The site's most distinctive feature was a lone tryptophan set among greasy helix residues, a broad aromatic face against which a binder could lay nonpolar side chains. It belonged to a DUF4254 domain-containing protein from Nocardia, a family named for a domain of unknown function. The binder was a nanobody, numbered here sequentially along the chain shown.

Target sequence: MDEFVPPTALQRFRTGHEAGVARQIALPSARELVSALFGRHVAAHPLSRWACQLADLHDPQADPGHVSAAQICDLVHEIDLWIELHVPQHRLGAALHTETLGTVIDHIAATQNRIHAELSGWHGSDCPPLRAAWHRLAELVDSYDDLVHDVVRGVRRLPAPARGG

Starting design: QVQLQESGGGLVQAGGSLRLSCAGSGRTDGIALMAWFRQAPGKEREFVSSIRFRNGNAVYRDSVKGRFTIARDNAANAVYLQMNSLKPEDTAVYYCAALDALEQKIYWGQGTQVTVSS

Predicted complex (target, then binder):
């Protein structure tokens, strides 16, 4: 008995309000992303999994043999292609953000690694380089949440993926 | 809130070995890494070693490299410090620390005494 309320599958897709579809394309919160980076959650969202891969590329003690900027750029590009495909951004008047979401996630992953590297410099009661990296991570986390919130609401839009040729 | 419990300290002769353990309990979802610090009498607390929970990568104070090994057990929410070739200058209270990046807090254990006799 579906005549009044449940629309057809095509109608549900056109309206974009089906809860299951919205959850599939929802962007992770900064807390979800960071918890996956810490190894405290299984990274369920593709962006969280890619963030963990970026963190591994930034880790100088991980054993890739050698890590190049090209590997990081390729992974950022994969993220940005996924965003272009799955995150609608066709709102008139939306402000263009200066960085792609893949680049923003890369900043978070790199800064998290810097927190770990700075701990060894702790002397006495404080470690100023660690504190600075910690504050930077907090700024990136807040900026990511604001950006995602604005993109989902159509107030901001993201740059197209970068192309090398 | 995170609670840390160290164990494994004691008295050992120079050249000997000890293994320290630290188990964490409570809300640990923000703990990115755990570390060992130490404090000898009359000295400031100093970093010894740290380990990242996600990938197990470790950092060591230069004076303990090659002698100490830190390891993690993610399922037990625990870290261990294997201390080999101990020297009298390693004598200190060893503290476990957990860095909660989400709350921007460091949790400290109560410490375990390590004494290395010559």
């Amino acid at each position: 008995m579906d005549e009044f309320v449940p629309p057809t599958a095509l109608q549900r897709f056109r309206t974009g309000h089906e809860a299951g579809v919205a959850r599939q394309i929802a962007l992770p919160s900064a807390r979800e992303l960071v918890s996956a980076l810490f190894g405290r959650h299984v990274a369920a969202h593709p962006l969280s999994r890619w963030a963990c891969q970026l963190a591994d590329l930034h880790d100088p003690q991980a054993d890739p043999g050698h890590v190049s900027a090209a590997q990081i750029c390729d992974l950022v590009h994969e993220i940005d292609l996924w965003i272009e495909l799955h995150v609608p951004q066709h709102r008139l008047g939306a402000a263009l953000h200066t960085e792609t979401l893949g680049t923003v996630i890369d900043h978070i992953a790199a800064t998290q690694n810097r927190i770990h590297a700075e701990l060894s410099g702790w002397h006495g009661s404080d470690c100023p380089p660690l504190r600075a990296a910690w504050h930077r991570l907090a700024e990136l986390v807040d900026s990511y949440d604001d950006l995602v919130h604005d993109v989902v609401r159509g107030v901001r839009r993201l740059p197209a993926p970068a192309r090398g040729g | 809130q995170v609670q840390l419990q160290e164990s494994g300290g004691g008295l050992v002769q120079a050249g000997g070995s000890l293994r320290l353990s630290c188990a964490g309990s409570g809300r640990t979802d923000g703990i990115a890494l755990m570390a060992w610090f130490r404090q000898a009498p009359g000295k400031e607390r100093e970093f010894v070693s740290s380990i990242r929970f996600r990938n197990g990568n470790a950092v060591y104070r230069d004076s303990v490299k090659g002698r100490f090994t830190i390891a993690r057990d993610n399922a037990a929410n625990a870290v261990y410090l294997q201390m080999n070739s101990l020297k009298p200058e390693d004598t200190a209270v060893y503290y476990c620390a957990a860095l909660d990046a989400l709350e921007q807090k460091i949790y400290w254990g109560q410490g375990t005494q390590v004494t290395v006799s010559s």

The tryptophan was the target's Trp134, with Phe38, Leu119 and Leu137 nearby. To one side lay Asp56 and Asp59, to another the basic pair Arg31 and Arg40. In the modelled starting complex, the binder's Arg54 paired with Asp56, its Arg52 with Asp59 and its Asp29 with Arg31, while CDR3 covered the greasy centre. Structures and outcomes alike were computed, not measured, so experiments might disagree. Each round's mutations were made on the best design so far, the reference.

The first round combined Arg27 to Asp in CDR1 with Gln104 to Leu in CDR3. Against the reference, the double variant was predicted to tie on affinity. Arg27 had sat close to the target's Arg31, a meeting of like charges, but Asp27 scarcely reached that residue. Leu104 kept Gln104's packing on Trp134 and added Ala138. The relief of repulsion and the extra greasy contact were perhaps both too small to matter. The reference was unchanged.

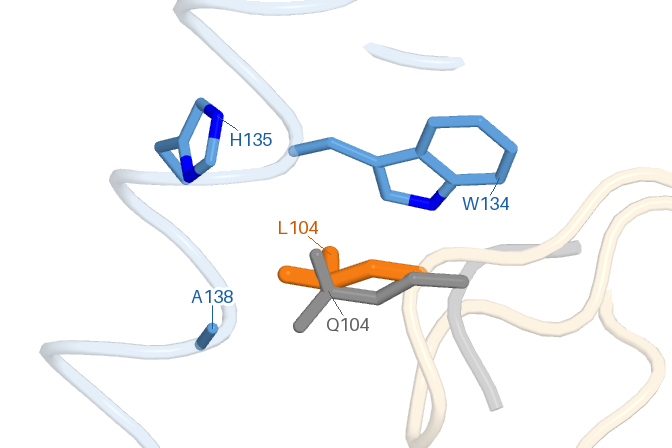
Gln104 to Leu beside the target's Trp134, His135 and Ala138, with the old side chain in gray, the new one in orange and the target's residues in blue. These views use one predicted model apiece and draw its polar contacts as dashes; some don't hold up in repeat predictions, and the text doesn't count them.

The second round took Phe53, in CDR2, to Leu. The predicted status of this mutation was affinity retained from the reference. Phe53 had packed on the target's Arg40; Leu53 made only light contact with Arg40 and Phe38. Both side chains are nonpolar, which may be why the exchange cost so little. Phe53 stayed in the reference.

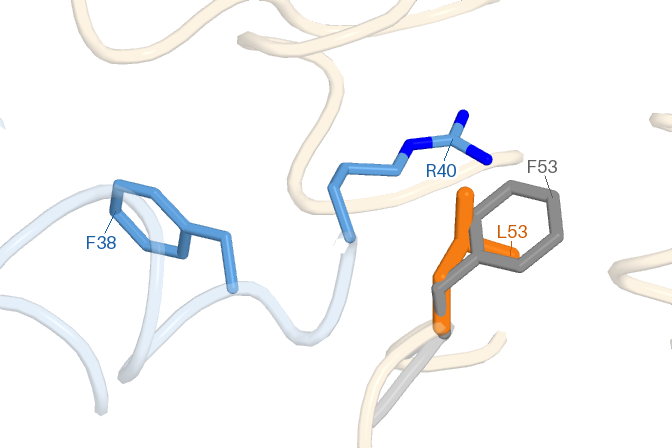
Phe53 to Leu beside the target's Phe38 and Arg40.

Next, Ser50 to Arg and Phe53 to Asn were made together in CDR2. Applied to the reference, the pair was predicted to disfavor binding strongly. Arg50 touched the target's His116 and Ser120 only lightly, much as Ser50 had touched Leu119. Asn53 lost the firm packing on Arg40, and its polar side chain probably suited the spot less well than a nonpolar one. The contacts alone hardly explain so large a loss, and the two mutations were not separated. Neither was kept.

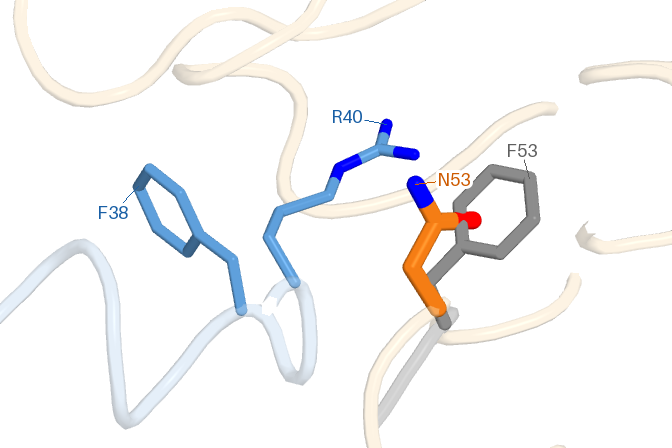
Phe53 to Asn beside the target's Phe38 and Arg40.

The fourth round joined Arg54 to Met in CDR2 with Ala101 to Ile in CDR3. This form of the binder was predicted to grip the target more tightly. Met54 gave up the salt bridge with the target's Asp56 but still packed on Leu37, Gly39 and Cys52, and added Ala55. Ala101 had touched only Phe38, whereas Ile101 also reached Ile115, Trp134 and Leu137. The larger nonpolar side chain plausibly helped in such greasy surroundings, though the pair was tested only together. Both mutations entered the reference.

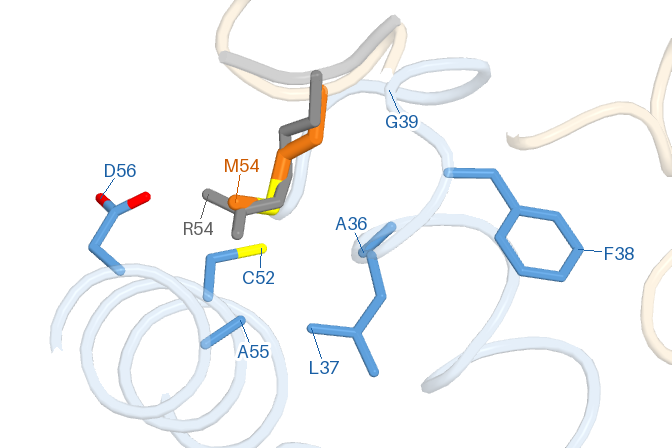
Arg54 to Met beside the target's Ala36, Leu37, Phe38, Gly39, Cys52, Ala55 and Asp56.

Leu33 to Asn in CDR1 was then combined with Asn57 to Ile in CDR2. After these mutations, the binder was expected to show parity in affinity with the reference. Asn33 packed on the target's His116 as Leu33 had. Ile57 exchanged a hydrogen bond to Asp59 for packing on Asp59 and Gln61, and the greasy contact may have offset the lost polar one. The reference stood.

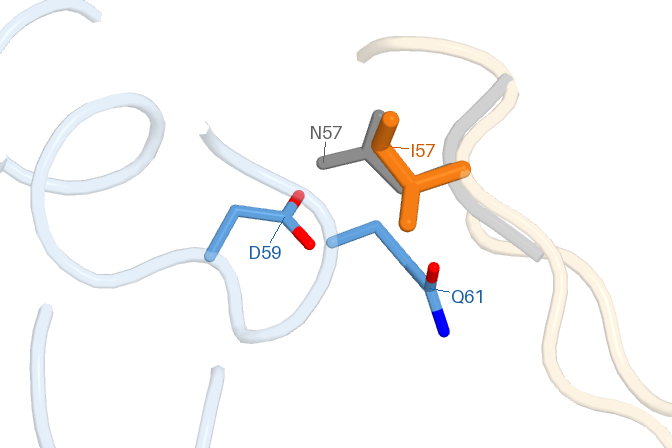
Asn57 to Ile beside the target's Asp59 and Gln61.

In the sixth round, Ala32 to Val in CDR1 accompanied Phe53 to Arg in CDR2. Against the reference, the variant was predicted to lose heavily on affinity. Val32 kept Ala32's packing on the target's Phe38. Arg53 moved from Arg40 to Phe38, and three hydrogen bonds to Arg40, from the binder's Thr28, Ile31 and Asn77, disappeared. A new positive charge near Arg40 was probably unwelcome, although the mutations were not tested apart. Both were dropped.

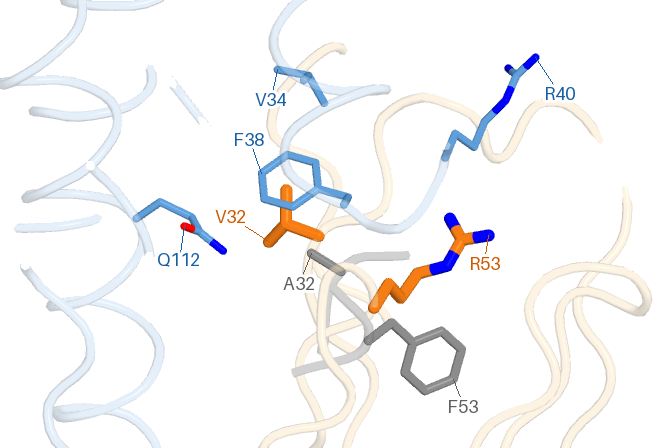
Ala32 to Val and Phe53 to Arg beside the target's Val34, Phe38, Arg40 and Gln112.

The seventh round changed Ile31, in CDR1, to Tyr. Its predicted status was affinity diminished versus the reference. Ile31 had made a backbone hydrogen bond to the target's Arg40; Tyr31 lost it and only brushed Phe38 and Arg40. Packing by the binder's Met54, Ile101 and Leu102 also thinned. The bulkier ring may have fitted poorly here. Ile31 was retained.

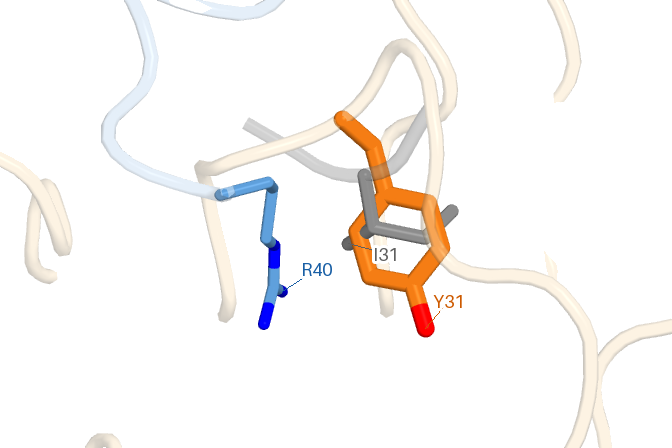
Ile31 to Tyr beside the target's Arg40.

Four mutations followed together: Ala32 to Gly and Leu33 to Ala in CDR1, Met54 to Arg in CDR2, and Leu102 to Trp in CDR3. Applied to the reference, the set was predicted to favor binding. Arg54 regained the salt bridge with the target's Asp56 and bonded to the backbone of Leu37 and Cys52. Trp102 packed on Arg31, Val34 and Val141, where Leu102 had met Phe38. Gly32 gave up packing on Phe38, while Ala33 kept its contact with His116. Opposite charges at Asp56 and a broad aromatic surface at Val34 offer a likely explanation, but no single mutation can be credited. All four were carried forward.

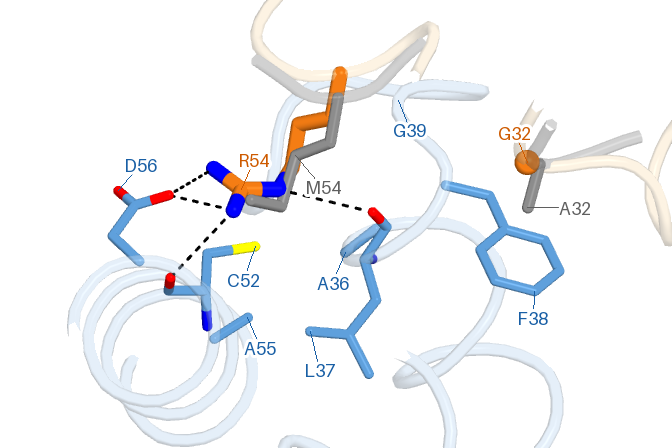
Met54 to Arg and Ala32 to Gly beside the target's Ala36, Leu37, Phe38, Gly39, Cys52, Ala55 and Asp56.

Arg52 to Trp in CDR2 came next, with Ile101 to Tyr in CDR3. This form of the binder was predicted to grip the target less tightly. Arg52 had formed a salt bridge with the target's Asp59 and hydrogen bonds to Asn113 and His116; Trp52 could not replace that charge. Tyr101 kept Phe38 but left Val34, Trp134 and Leu137. Losing the charge pairing may have contributed, with the two effects unseparated. The reference was unchanged.

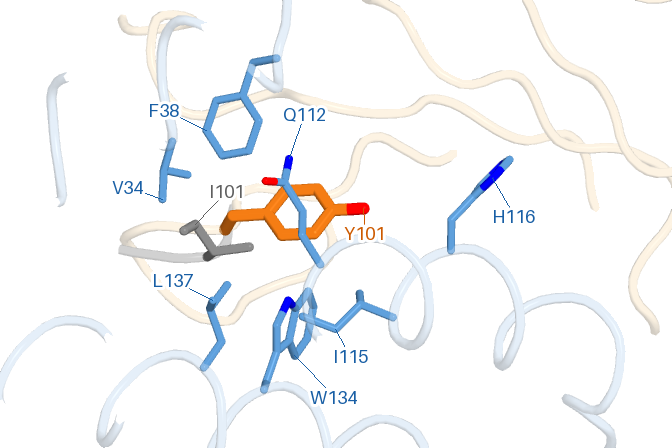
Ile101 to Tyr beside the target's Val34, Phe38, Gln112, Ile115, His116, Trp134 and Leu137.

The tenth round paired Ile101 to Pro with Trp102 to Leu, both in CDR3. After these mutations, the binder was expected to show a loss in affinity relative to the reference. Pro101 no longer packed on the target's Val34 or Trp134, though it gained Ile115. Leu102 held Val34 and Val141 but not Arg31. Reduced nonpolar and aromatic surface is a reasonable, shared explanation. Ile101 and Trp102 remained.

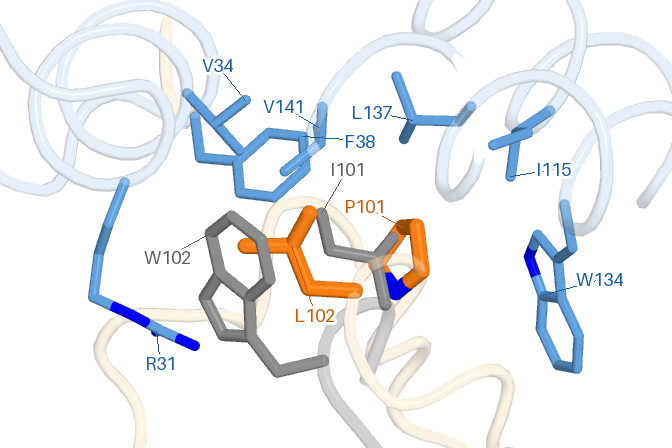
Ile101 to Pro and Trp102 to Leu beside the target's Arg31, Val34, Phe38, Ile115, Trp134, Leu137 and Val141.

Round eleven brought Arg27 to Ser and Gly32 to Leu in CDR1, with Arg54 to His and Asn55 to Thr in CDR2. Against the reference, the variant was predicted to lose on affinity. His54 packed on the target's Phe38 but lost the salt bridge with Asp56 and every contact Arg54 had made. Thr55 lost the hydrogen bond to Asp59, and Ser27 had no lasting contact. Leu32 gained Phe38 and Ile115. The missing charge pair at Asp56 may have outweighed that gain, but four mutations were mixed. None was kept.

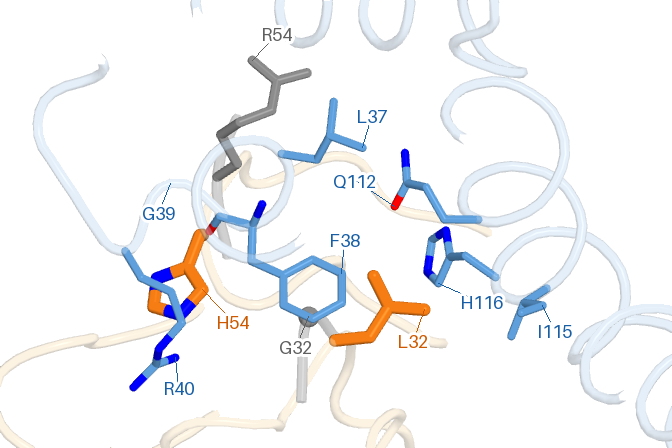
Arg54 to His and Gly32 to Leu beside the target's Leu37, Phe38, Gly39, Arg40, Gln112, Ile115 and His116.

Asn57 to Tyr, in CDR2, was tried alone. Its predicted status was affinity retained from the reference. Tyr57 lost Asn57's hydrogen bond to the target's Asp59 and its packing on Gln61, but lay against Asp59 and Pro60. The ring's larger surface perhaps compensated. Asn57 stayed.

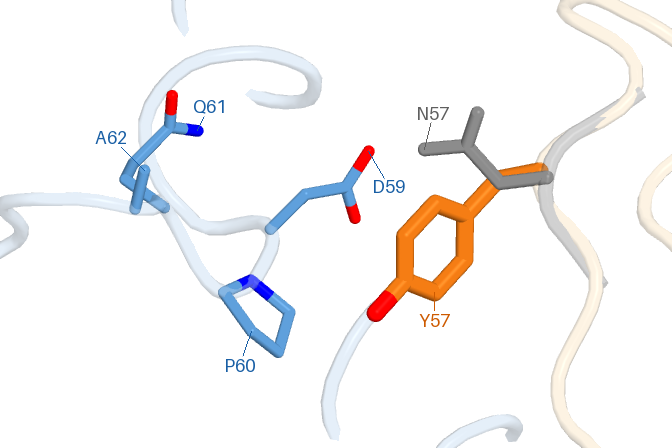
Asn57 to Tyr beside the target's Asp59, Pro60, Gln61 and Ala62.

The thirteenth round held Asp29 to Ser and Ala33 to Leu in CDR1, with Ile101 to Ala and Trp102 to Leu in CDR3. Applied to the reference, the set was predicted to disfavor binding. Ser29 lost the salt bridge with the target's Arg31. Ala101 kept only Phe38, and Leu102 only Val34, while Leu33 still met His116. Smaller nonpolar side chains in CDR3 may have left the greasy centre less well covered, but the shares cannot be divided. The reference stood.

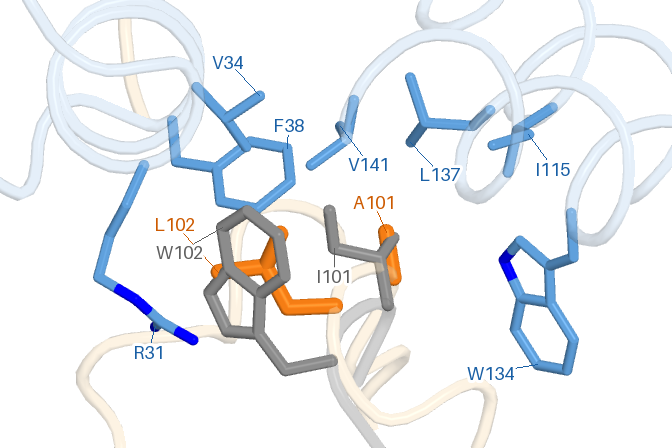
Ile101 to Ala and Trp102 to Leu beside the target's Arg31, Val34, Phe38, Ile115, Trp134, Leu137 and Val141.

Gln104 to Lys, in CDR3, was another single mutation. This form of the binder was predicted to grip the target just as tightly. Lys104 touched the target's Trp134 and Ala138 only lightly, where Gln104 had packed on Trp134. That contact therefore seemed to contribute little. Gln104 was retained.

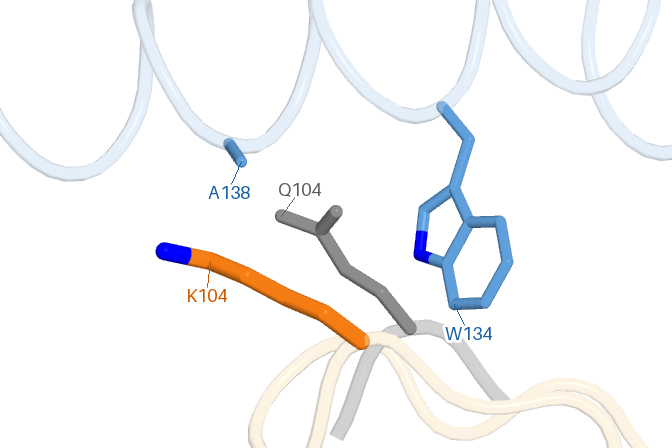
Gln104 to Lys beside the target's Trp134 and Ala138.

In the fifteenth round, Arg52 to Gln in CDR2 joined Trp102 to Val in CDR3. After these mutations, the binder was expected to show a loss in affinity relative to the reference. Gln52 still packed on the target's His116 but lost the salt bridge with Asp59 and the hydrogen bonds to Asn113 and His116. Val102 had no lasting contact at all. Lost charge and lost aromatic surface are both plausible causes. Neither mutation was kept.

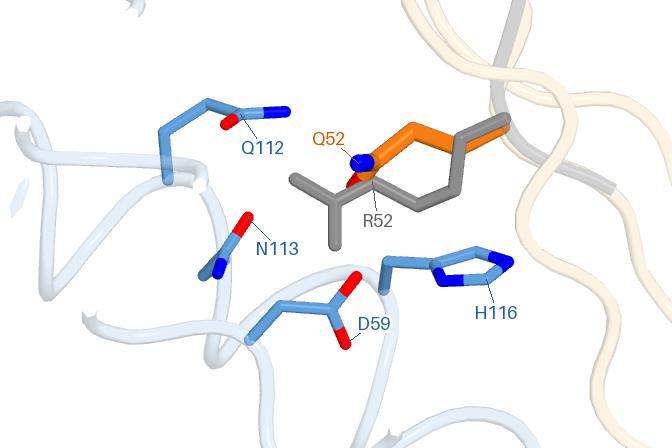
Arg52 to Gln beside the target's Asp59, Gln112, Asn113 and His116.

Ala35 to Pro, in CDR1, was made alone. Against the reference, the variant was predicted to win on affinity. Ala35 had barely met the target's Leu119, whereas Pro35 packed on it, probably because it offered more nonpolar surface. The binder's Thr28 and Asp29 also packed on Arg40 and Arg31, while Ala33 lost His116. Pro35 entered the reference.

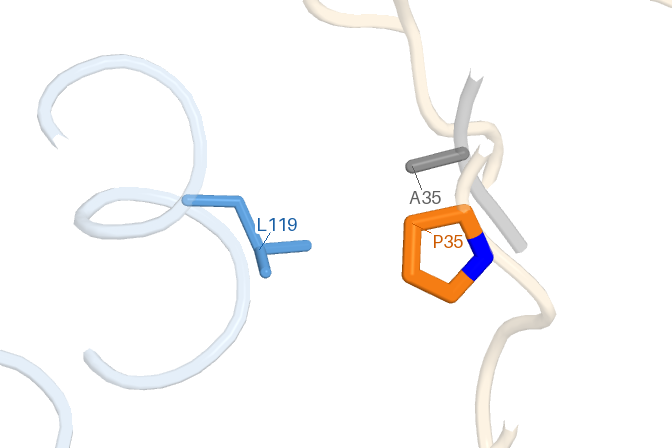
Ala35 to Pro beside the target's Leu119.

The seventeenth round combined Ile31 to Leu in CDR1 with Trp102 to Lys in CDR3. The predicted status of the pair was affinity diminished versus the reference. Leu31 gained packing on the target's Phe38 and Ile115 and a backbone hydrogen bond to His116. Lys102 lost all of Trp102's packing on Ala30, Arg31, Val34 and Val141. A positive charge suits a site beside Arg31 poorly, which may explain the result, though the pair was not separated. Both were dropped.

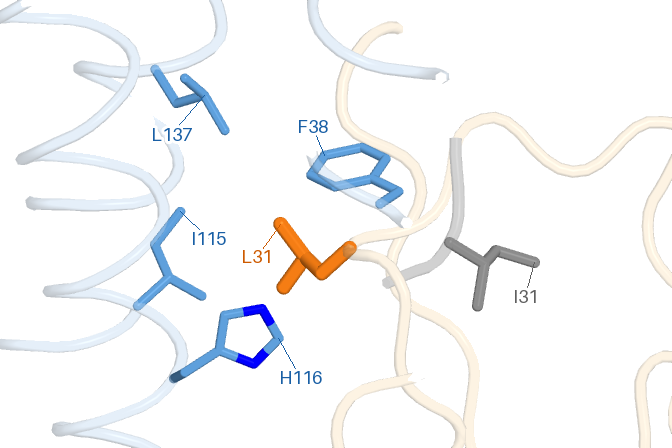
Ile31 to Leu beside the target's Phe38, Ile115, His116 and Leu137.

Round eighteen made Asp29 to Glu and Gly30 to Asp in CDR1, with Ile51 to His and Arg54 to Glu in CDR2. Applied to the reference, the set was predicted to disfavor binding strongly. Asp30 took over the salt bridge with the target's Arg31 that Glu29 no longer made. His51 touched His116 as lightly as Ile51 had. Glu54 lost the salt bridge with Asp56 and nearly all of Arg54's packing. Like charges at Asp56 are a likely cause, though not an isolated one. The reference was unchanged.

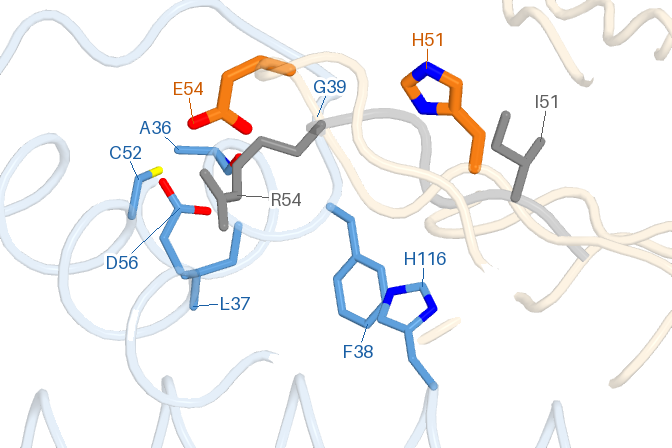
Arg54 to Glu and Ile51 to His beside the target's Ala36, Leu37, Phe38, Gly39, Cys52, Asp56 and His116.

The best design overall was therefore the one from round sixteen, carrying Gly32, Ala33, Pro35, Ile101 and Trp102, with Arg54 as at the start. It was predicted to bind far better than the starting design.

Final design: QVQLQESGGGLVQAGGSLRLSCAGSGRTDGIGAMPWFRQAPGKEREFVSSIRFRNGNAVYRDSVKGRFTIARDNAANAVYLQMNSLKPEDTAVYYCAALDIWEQKIYWGQGTQVTVSS

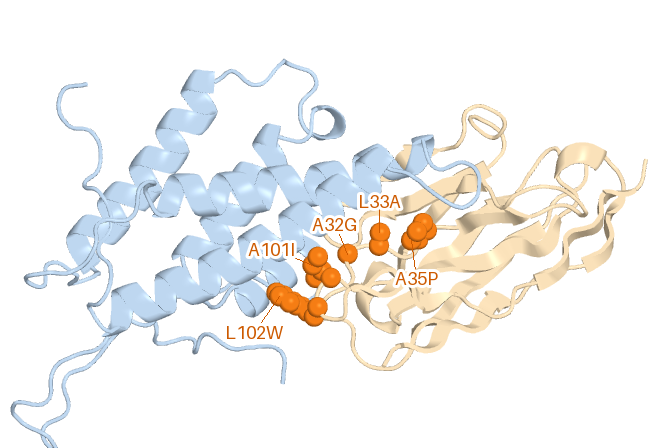
The whole final complex, with the target in pale blue, the binder in pale orange and the side chains that differ from the start as orange spheres.

Taken together, the predictions favored a binder that filled the target's greasy centre and matched the charges around it. At binder position 101 they favored Ile, against Phe38, Trp134 and Leu137; Ala, Pro and Tyr each appeared in losing combinations. At 102 they favored Trp, against Val34 and Val141; Leu, Val and Lys fared worse, always alongside another mutation. Pro35, against Leu119, had the clearest support, having been tested alone.

Around the rim, Arg54 suited Asp56. Met served there for a time, but His and Glu came only with losses, and an acid facing that aspartate looks best avoided. Arg52 appeared worth keeping for its polar contacts with Asn113 and its neighbours, since Trp and Gln both accompanied losses. Asp29 suited Arg31, though its replacements were never tested alone. Position 53 tolerated Phe or Leu, while Asn and Arg appeared in heavy losses. Ile31 was preferred to Tyr, and less certainly to Leu. Positions 57 and 104 accepted varied side chains without clear change, so they offer room for other needs.